Fitting a nanobody to a family I36 peptidase inhibitor

How does a binder cover a patch of greasy side chains while satisfying the polar groups around it? That is the problem posed by this site on a family I36 peptidase inhibitor from Stackebrandtia albiflava. Its strands present valine, methionine, isoleucine and aromatic rings, while nearby loops carry acidic and basic groups. Burying nonpolar surface is generally favorable, but burying a polar group without a partner has a cost.

Target sequence: MNTIRITRAAAVAAAVAAVTLSSPATAQAAPTEQLPPGVIALNDGEPCPDRTFCLYRDYSWQGPAFGIAEGYDVNLNHFDMGDTVSSWYNRTEMTAVITDVETMNYVILDPGMWMEESVVTNDTADWVTWRP

Starting nanobody: QVQLVESGGGLVQAGGSLRLSCTASGRNFRLLFVAWFRQAPGKEREFLATVNLSVDFTYYMDSVKGRFTISRDKGKNTVYLQMDSLKPEDTAVYYCTALAAGPDIEVYWGQGTQVTVSS

A model of the two together, with the target as the first chain:
Amino acid sequence: MNTIRITRAAAVAAAVAAVTLSSPATAQAAPTEQLPPGVIALNDGEPCPDRTFCLYRDYSWQGPAFGIAEGYDVNLNHFDMGDTVSSWYNRTEMTAVITDVETMNYVILDPGMWMEESVVTNDTADWVTWRP
Amino acid sequence: QVQLVESGGGLVQAGGSLRLSCTASGRNFRLLFVAWFRQAPGKEREFLATVNLSVDFTYYMDSVKGRFTISRDKGKNTVYLQMDSLKPEDTAVYYCTALAAGPDIEVYWGQGTQVTVSS
């Protein structure tokens, strides 16, 4: 199985931002009281905080979102993203590794890197881990 | 480079037990995940169970839950698969695999060990 490494050069391709001004649109963070250690809920489309690995359901950093603090291993099935993550942003200083353990396919996101890739996360097979 | 070596396979009667071992060796690496797969003749490779070594989390597919147990030797780079209440349907080559972090992050596979369960 091949490793995919995302470099900062790929960041140039994702400059499209969708702006919606609809009211009374309700933007709600997912319930947070049972989140794994190191995980915070973000509001829909909330910009990724500093030192956070952010996961967004929709492309271009839109939709339901969660942040993972660097160094915390997290099973992606433990919080509700609607079964899909479609954009990712590593604003931490550690290399993140996203692994589907049922296939052992993985993606490496170095510090500062991002990607727009849909991954189905509706089972316990998908994890974020970190290069020590 | 990391090498994974499985051991403990063999022939056992239905209802019996076997313990498989997966030992990782090499220099300057840490195991992030270990997972067990099996492949029966003419069938696709099947994921069975995994352990995340950083948080001691284990997960089992329903087909083996309650019969198979992952454990590890924390002082060694060894993970075990205890297989109880074996059935002829469990006959397969069993593979361990690991995601390991060293100078690079890579997935490694063992060579496999045969488990044969006779009725």

All structures and binding effects here are computed, and none is measured. Residues are numbered sequentially along each chain, not by an antibody scheme. Every change is in the binder, whose binding loops are CDR1, CDR2 and CDR3, and each trial builds on the best design so far.

1. Are Arg30→Ile and Phe33→Asn, both in CDR1, predicted to raise, lower or preserve binding? They lower it sharply. In the starting design, Arg30 rests on the target's Pro132, and Phe33 covers the target's Val101, Trp127 and Thr129. The variant cannot be placed reliably, so its contacts are unknown. A small polar amide seems a poor substitute for a ring on this largely nonpolar patch, though either change could contribute. The starting design stays.

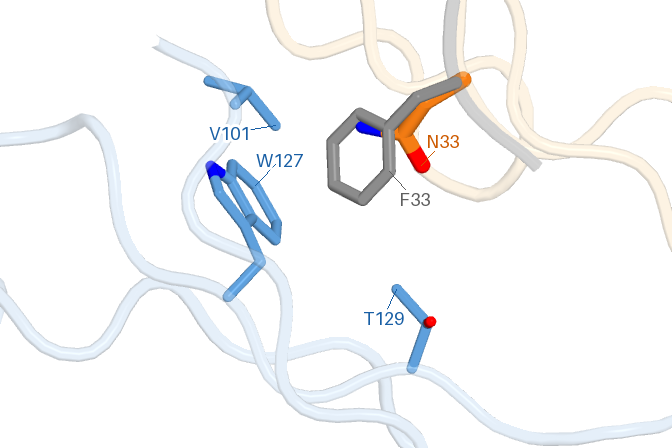
Phe33→Asn, laid onto the earlier design's pose near the target's Val101, Trp127 and Thr129, with the old side chain gray, the new one orange and target residues blue. Dashes in these pictures mark polar contacts in a single prediction; some don't hold up in repeat predictions, and the text doesn't count them.

2. Does Asp104→Tyr in CDR3 leave predicted binding better or worse? Neither; it looks about equal. Aspartate only grazes the target's Arg131, and tyrosine does the same. With so little contact, neither the charge nor the ring appears to matter much. The change is not kept.

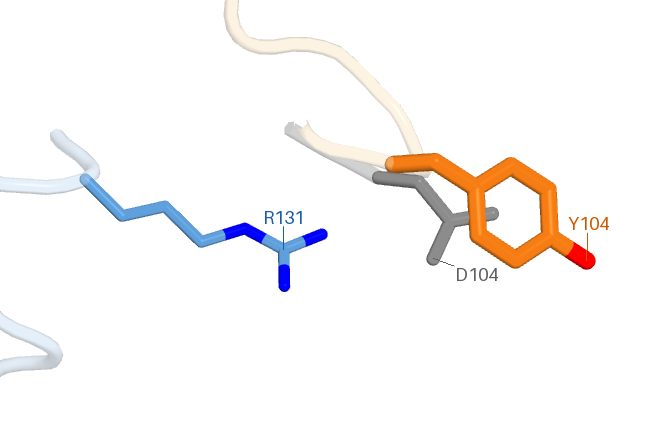
Asp104→Tyr beside the target's Arg131.

3. Would a variant with Thr97→Val and Val107→Phe in CDR3 be preferred over the best design so far? No, the starting design is predicted to bind far better. Both original residues lie against the target's Met104, and Val107 also meets the target's Tyr106. No dependable pose emerges for the variant. Valine is close to threonine in size, so crowding by phenylalanine is a plausible cause, but the loss of the threonine hydroxyl may also count. Both changes are dropped.

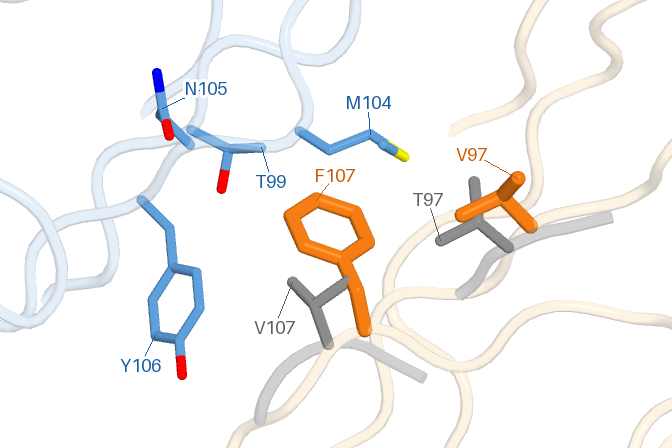
Val107→Phe and Thr97→Val near the target's Thr99, Met104, Asn105 and Tyr106.

4. Do Arg30→Thr in CDR1 and Asn52→Met in CDR2 raise, lower or preserve computed binding? They raise it. Thr30 touches the target's Pro132, as arginine did. Met52 gives up asparagine's hydrogen bond to the target's Asp73 and packs against both that residue and the target's Trp127. The binder's Tyr59 also gains packing and a hydrogen bond with the target's Glu102. A flexible nonpolar chain may suit the tryptophan's surface, although the credit cannot be divided between the changes. Both are carried forward.

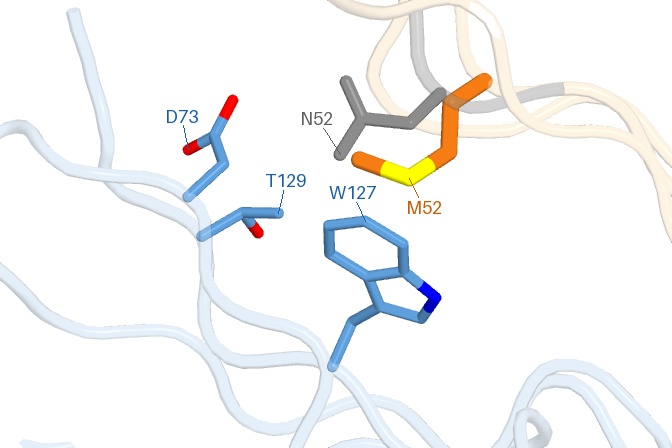
Asn52→Met with the target's Asp73, Trp127 and Thr129.

5. Is modelled binding better or worse with Ile105→Leu and Glu106→Gln in CDR3? It is about the same. Like isoleucine, Leu105 nestles against the target's Val97, Tyr106, Ile108 and Arg131, and its backbone hydrogen-bonds to that tyrosine. The binder's residue 106 only brushes the same tyrosine, whether as acid or amide. These conservative swaps appear to preserve the fit, and neither is kept.

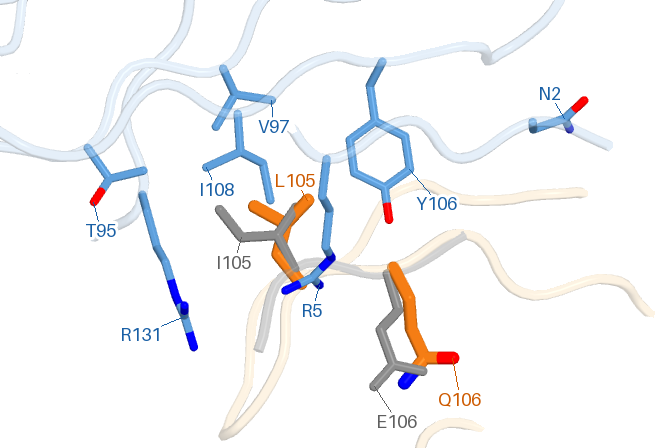
Ile105→Leu and Glu106→Gln near the target's Val97, Tyr106, Ile108 and Arg131.

6. Would Phe33→Leu in CDR1 with Leu99→Lys in CDR3 be the preferred binder? No, predicted binding is much weaker. Phe33 sits on the target's Thr99, Val101, Trp127 and Thr129, while Leu99 meets the target's Thr99 and Tyr106. The variant's placement is too uncertain to read contacts from. Lysine may bring a charge onto a surface with no partner for it, but the paired changes leave the effect of leucine at binder position 33 unresolved. Both are discarded.

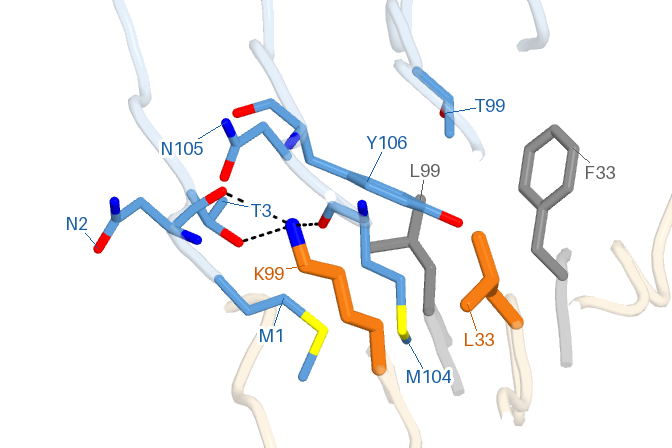
Leu99→Lys and Phe33→Leu near the target's Thr99, Met104 and Tyr106.

7. Should we expect Thr50→Ser in CDR2 and Ile105→Gln in CDR3 to raise, lower or preserve binding? The prediction falls steeply, and no clear binding geometry is found. Serine removes a methyl group from a residue that touches the target's Val101. Glutamine puts an amide where isoleucine lay among the target's Val97, Tyr106, Ile108 and Arg131. Since leucine was tolerated there, lost nonpolar character is a reasonable suspect, though the serine may share the blame. Neither change is retained.

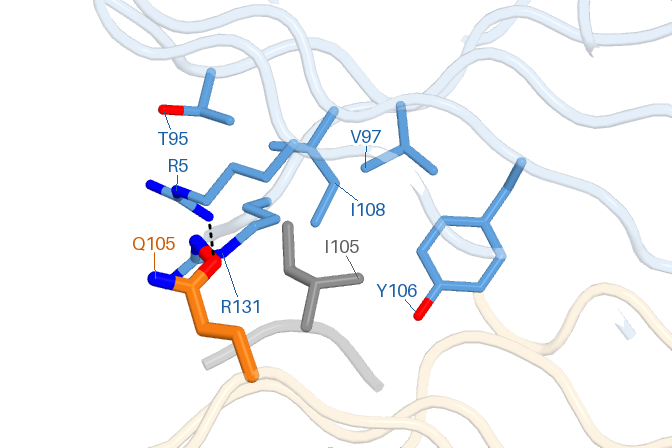
Ile105→Gln with the target's Val97, Tyr106, Ile108 and Arg131.

8. Do Ala98→Asp and Pro103→Leu in CDR3 make predicted binding better or worse? Far worse. Ala98 lies just within reach of the target's Met104, and the backbone of Pro103 hydrogen-bonds to the target's Arg131. The variant has no trustworthy pose. Aspartate could place a charge in nonpolar surroundings, and losing proline could loosen the loop that presents the backbone to the arginine. The best design so far stands.

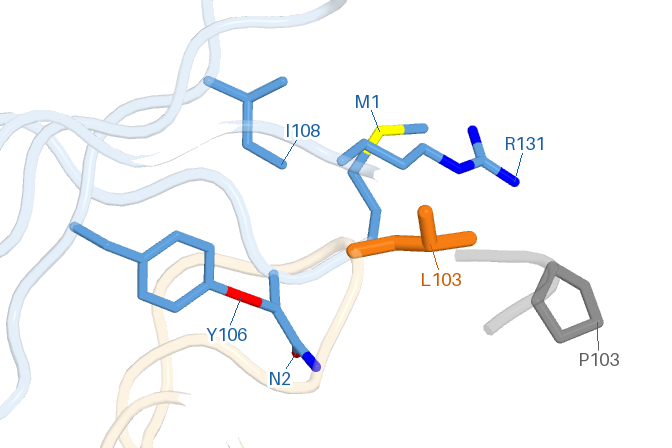
Pro103→Leu, laid onto the earlier design's pose near the target's Tyr106, Ile108 and Arg131.

9. Would the variant with Phe57→Leu and Tyr59→Leu in CDR2 be preferred? No, the best design so far is computed to bind better. Phe57 touches the target's Thr124 and Trp127, whereas Leu57 meets the target's His78. Tyr59 packs against the target's Glu102 and Thr124 and hydrogen-bonds to the glutamate, but Leu59 merely skims the target's Val101. Leucine cannot replace that hydrogen bond, which may explain the decline, although other contacts shift as well. Both changes are set aside.

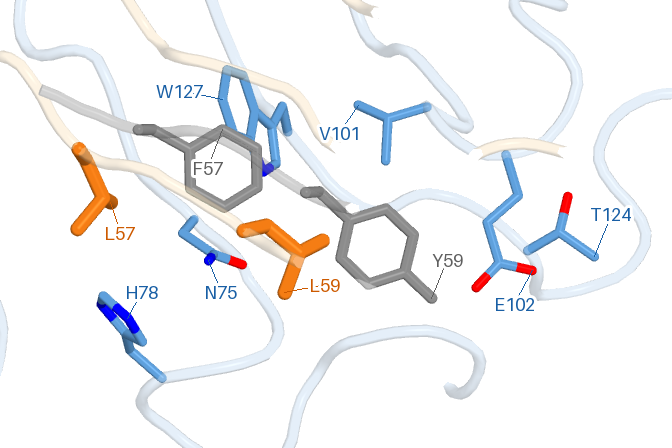
Tyr59→Leu and Phe57→Leu near the target's His78, Val101, Glu102, Thr124 and Trp127.

10. Does Phe33→Tyr in CDR1 raise, lower or preserve predicted binding? It lowers it greatly. The ring still meets the target's Thr99, Val101 and Trp127, and trades the target's Thr129 for Met104. Elsewhere some contacts form, but the binder's Val55, Leu99 and Ile105 lose packing on the target's Trp127, Thr99 and Tyr106, respectively. The only chemical difference is a hydroxyl, for which no hydrogen bond to the target appears. The patch probably has little tolerance for extra length or polarity, and phenylalanine stays.

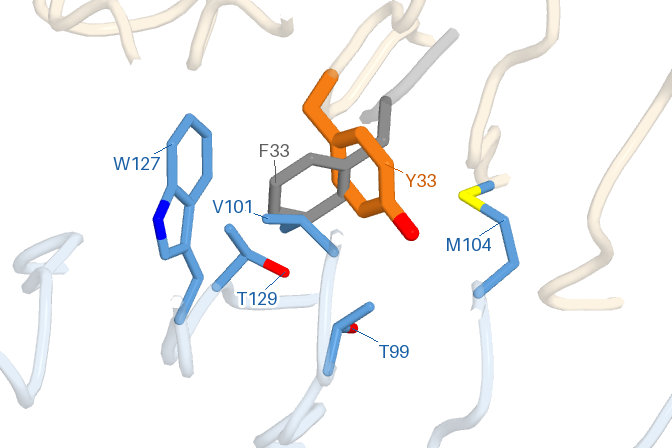
Phe33→Tyr with the target's Thr99, Val101, Met104, Trp127 and Thr129.

11. Is computed binding better or worse after Ser54→Tyr in CDR2 and Glu106→Asp in CDR3? Worse. Tyr54 rests on the target's Pro132 and forfeits serine's hydrogen bond to the target's Asp73. The binder's Asp106 gains a hydrogen bond to the target's Tyr106, but Ile105 beside it loses its packing on that ring. The binder's Phe33 also slips off the target's Trp127. The new contacts apparently fail to repay these losses, and neither change is adopted.

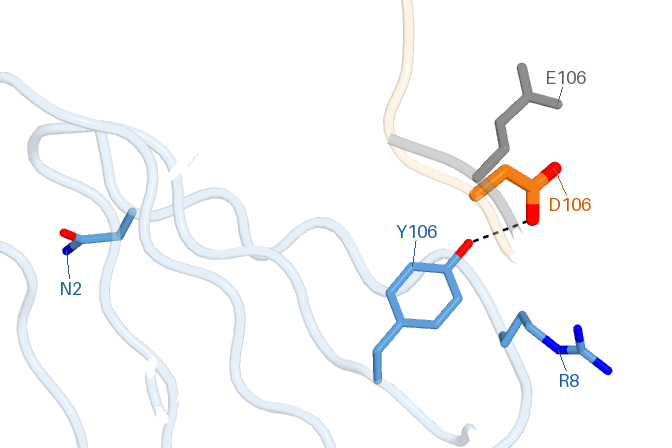
Glu106→Asp near the target's Asn2, Arg8 and Tyr106.

12. Would Val55→Asn with Phe57→Glu in CDR2 be preferred over the best design so far? Yes, it is predicted to bind better. Both positions give up contact with the target's Trp127, which the binder's Thr50 now reaches. Asn55 is only lightly in touch with the target's Asp73, while Glu57 packs against the target's Asn75 and His78 and hydrogen-bonds to both. Leucine at this position also reached the histidine, but could not form such bonds. A carboxylate seems well matched to this polar rim, though its effect is not isolated. Both changes are carried forward.

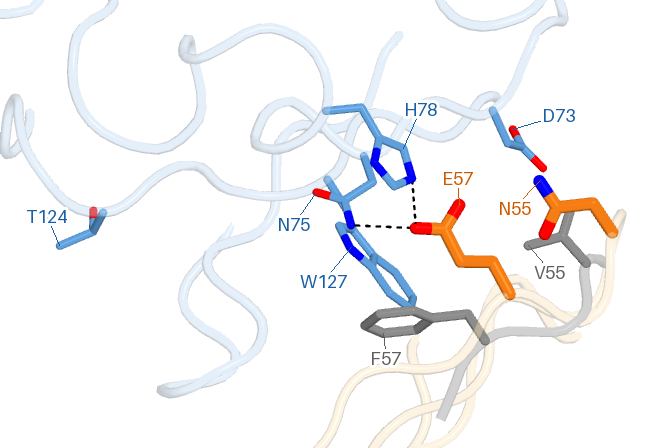
Phe57→Glu and Val55→Asn near the target's Asp73, Asn75, His78 and Trp127.

13. Is Glu106→Ala in CDR3 expected to raise, lower or preserve binding? It preserves it. In the current model, the glutamate forms a salt bridge with the target's Arg5. Alanine loses this and makes only glancing contact with the target's Tyr106. The bridge evidently adds little, perhaps because water competes well for charges at the edge of an interface. Glutamate stays.

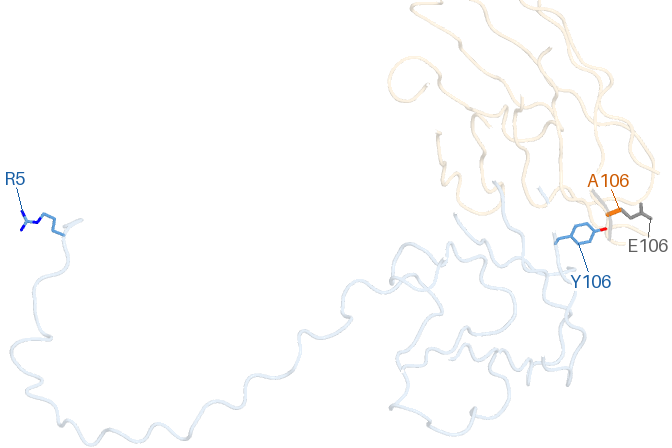
Glu106→Ala near the target's Arg5 and Tyr106.

14. Does Phe33→Ile in CDR1 leave modelled binding better or worse? Better. Isoleucine keeps contact with the target's Thr99, Met104 and Trp127, and exchanges the target's Val101 for Thr129. The binder's Ala35 now reaches the target's Met104, while its Trp109 no longer does. A compact, branched hydrocarbon probably fits here more closely than a ring. Leucine was tried only alongside Leu99→Lys, so whether the exact branching matters remains open. This change is kept.

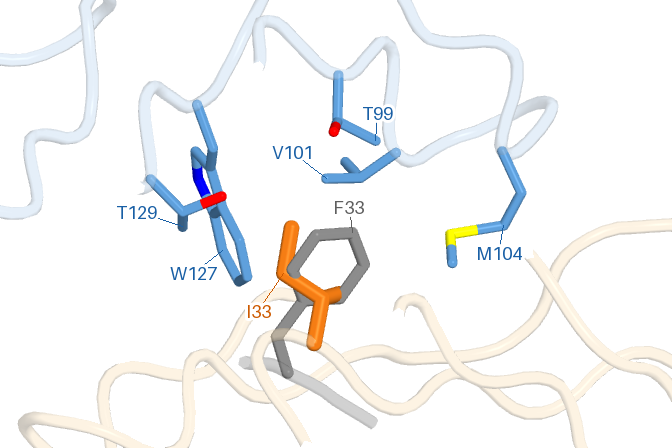
Phe33→Ile with the target's Thr99, Val101, Met104, Trp127 and Thr129.

15. Would Thr30→Leu in CDR1 be preferred for engaging the target? No, neither version has a clear predicted advantage. Leucine leans on the target's Pro132, as threonine and arginine did. This contact seems to accept quite different side chains, and threonine is retained.

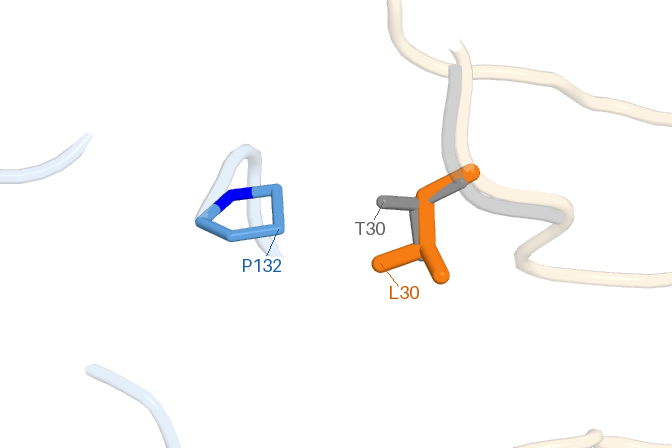
Thr30→Leu beside the target's Pro132.

16. Do Thr50→Ile and Met52→Arg in CDR2 raise, lower or preserve predicted binding? They lower it. Ile50 keeps threonine's contacts with the target's Val101 and Trp127. Arg52 retains methionine's packing and adds a salt bridge to the target's Asp73. It also hydrogen-bonds to the target's Asn75 and Thr129 and to the backbone of the target's Val74 and Val128. However, the binder's Ile33 loses contact with the target's Thr99, Met104 and Thr129. That lost packing, and the cost of stripping water from arginine, may outweigh the new bonds. Both changes are dropped.

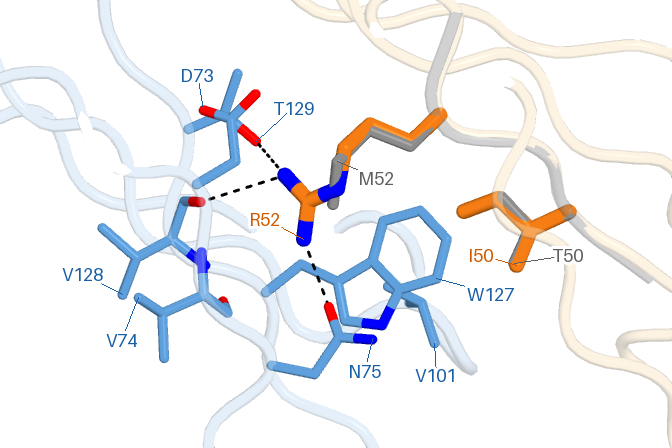
Met52→Arg and Thr50→Ile, with the old binder laid onto the new pose, near the target's Asp73, Asn75, Val101, Trp127 and Thr129.

The best design overall comes from trial 14 and carries Arg30→Thr, Phe33→Ile, Asn52→Met, Val55→Asn and Phe57→Glu. It is predicted to bind far better than the starting nanobody, and its interface is modelled with confidence.

Final nanobody: QVQLVESGGGLVQAGGSLRLSCTASGRNFTLLIVAWFRQAPGKEREFLATVMLSNDETYYMDSVKGRFTISRDKGKNTVYLQMDSLKPEDTAVYYCTALAAGPDIEVYWGQGTQVTVSS

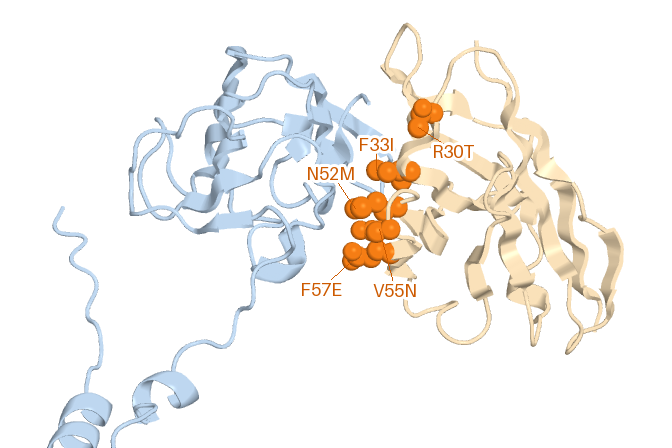
The whole final complex, with the target pale blue, the binder pale orange and side chains that differ from the start as orange spheres.

What does this target want from a binder? At the center, the predictions favor close nonpolar packing. The binder's Ile33 covers the target's Thr99, Met104, Trp127 and Thr129, with Thr50 and Met52 joining it on the tryptophan. In CDR3, they favor keeping Thr97, Leu99 and Val107 around the target's Met104 and Tyr106, with isoleucine or leucine at binder position 105 against the target's Val97 and Ile108. The framework's Phe37 and Phe47 extend the packing across the target's residues 101 to 104, though neither was varied.

At the rim, the favored designs supply matched polar partners. The binder's Ser54 meets the target's Asp73, Glu57 meets its Asn75 and His78, and Tyr59 meets its Glu102. The backbone of the binder's Gly102 and Pro103 holds the target's Arg131. Binder positions 30, 104 and 106 appear more forgiving.

The clearest thing to avoid is tyrosine at binder position 33. Paired changes also caution against polar or charged groups at binder positions 33, 98, 99 and 105, large rings at 54 and 107, and removing Pro103 or Tyr59. The predictions do not favor extra hydrogen bonds or salt bridges that come at the expense of central packing.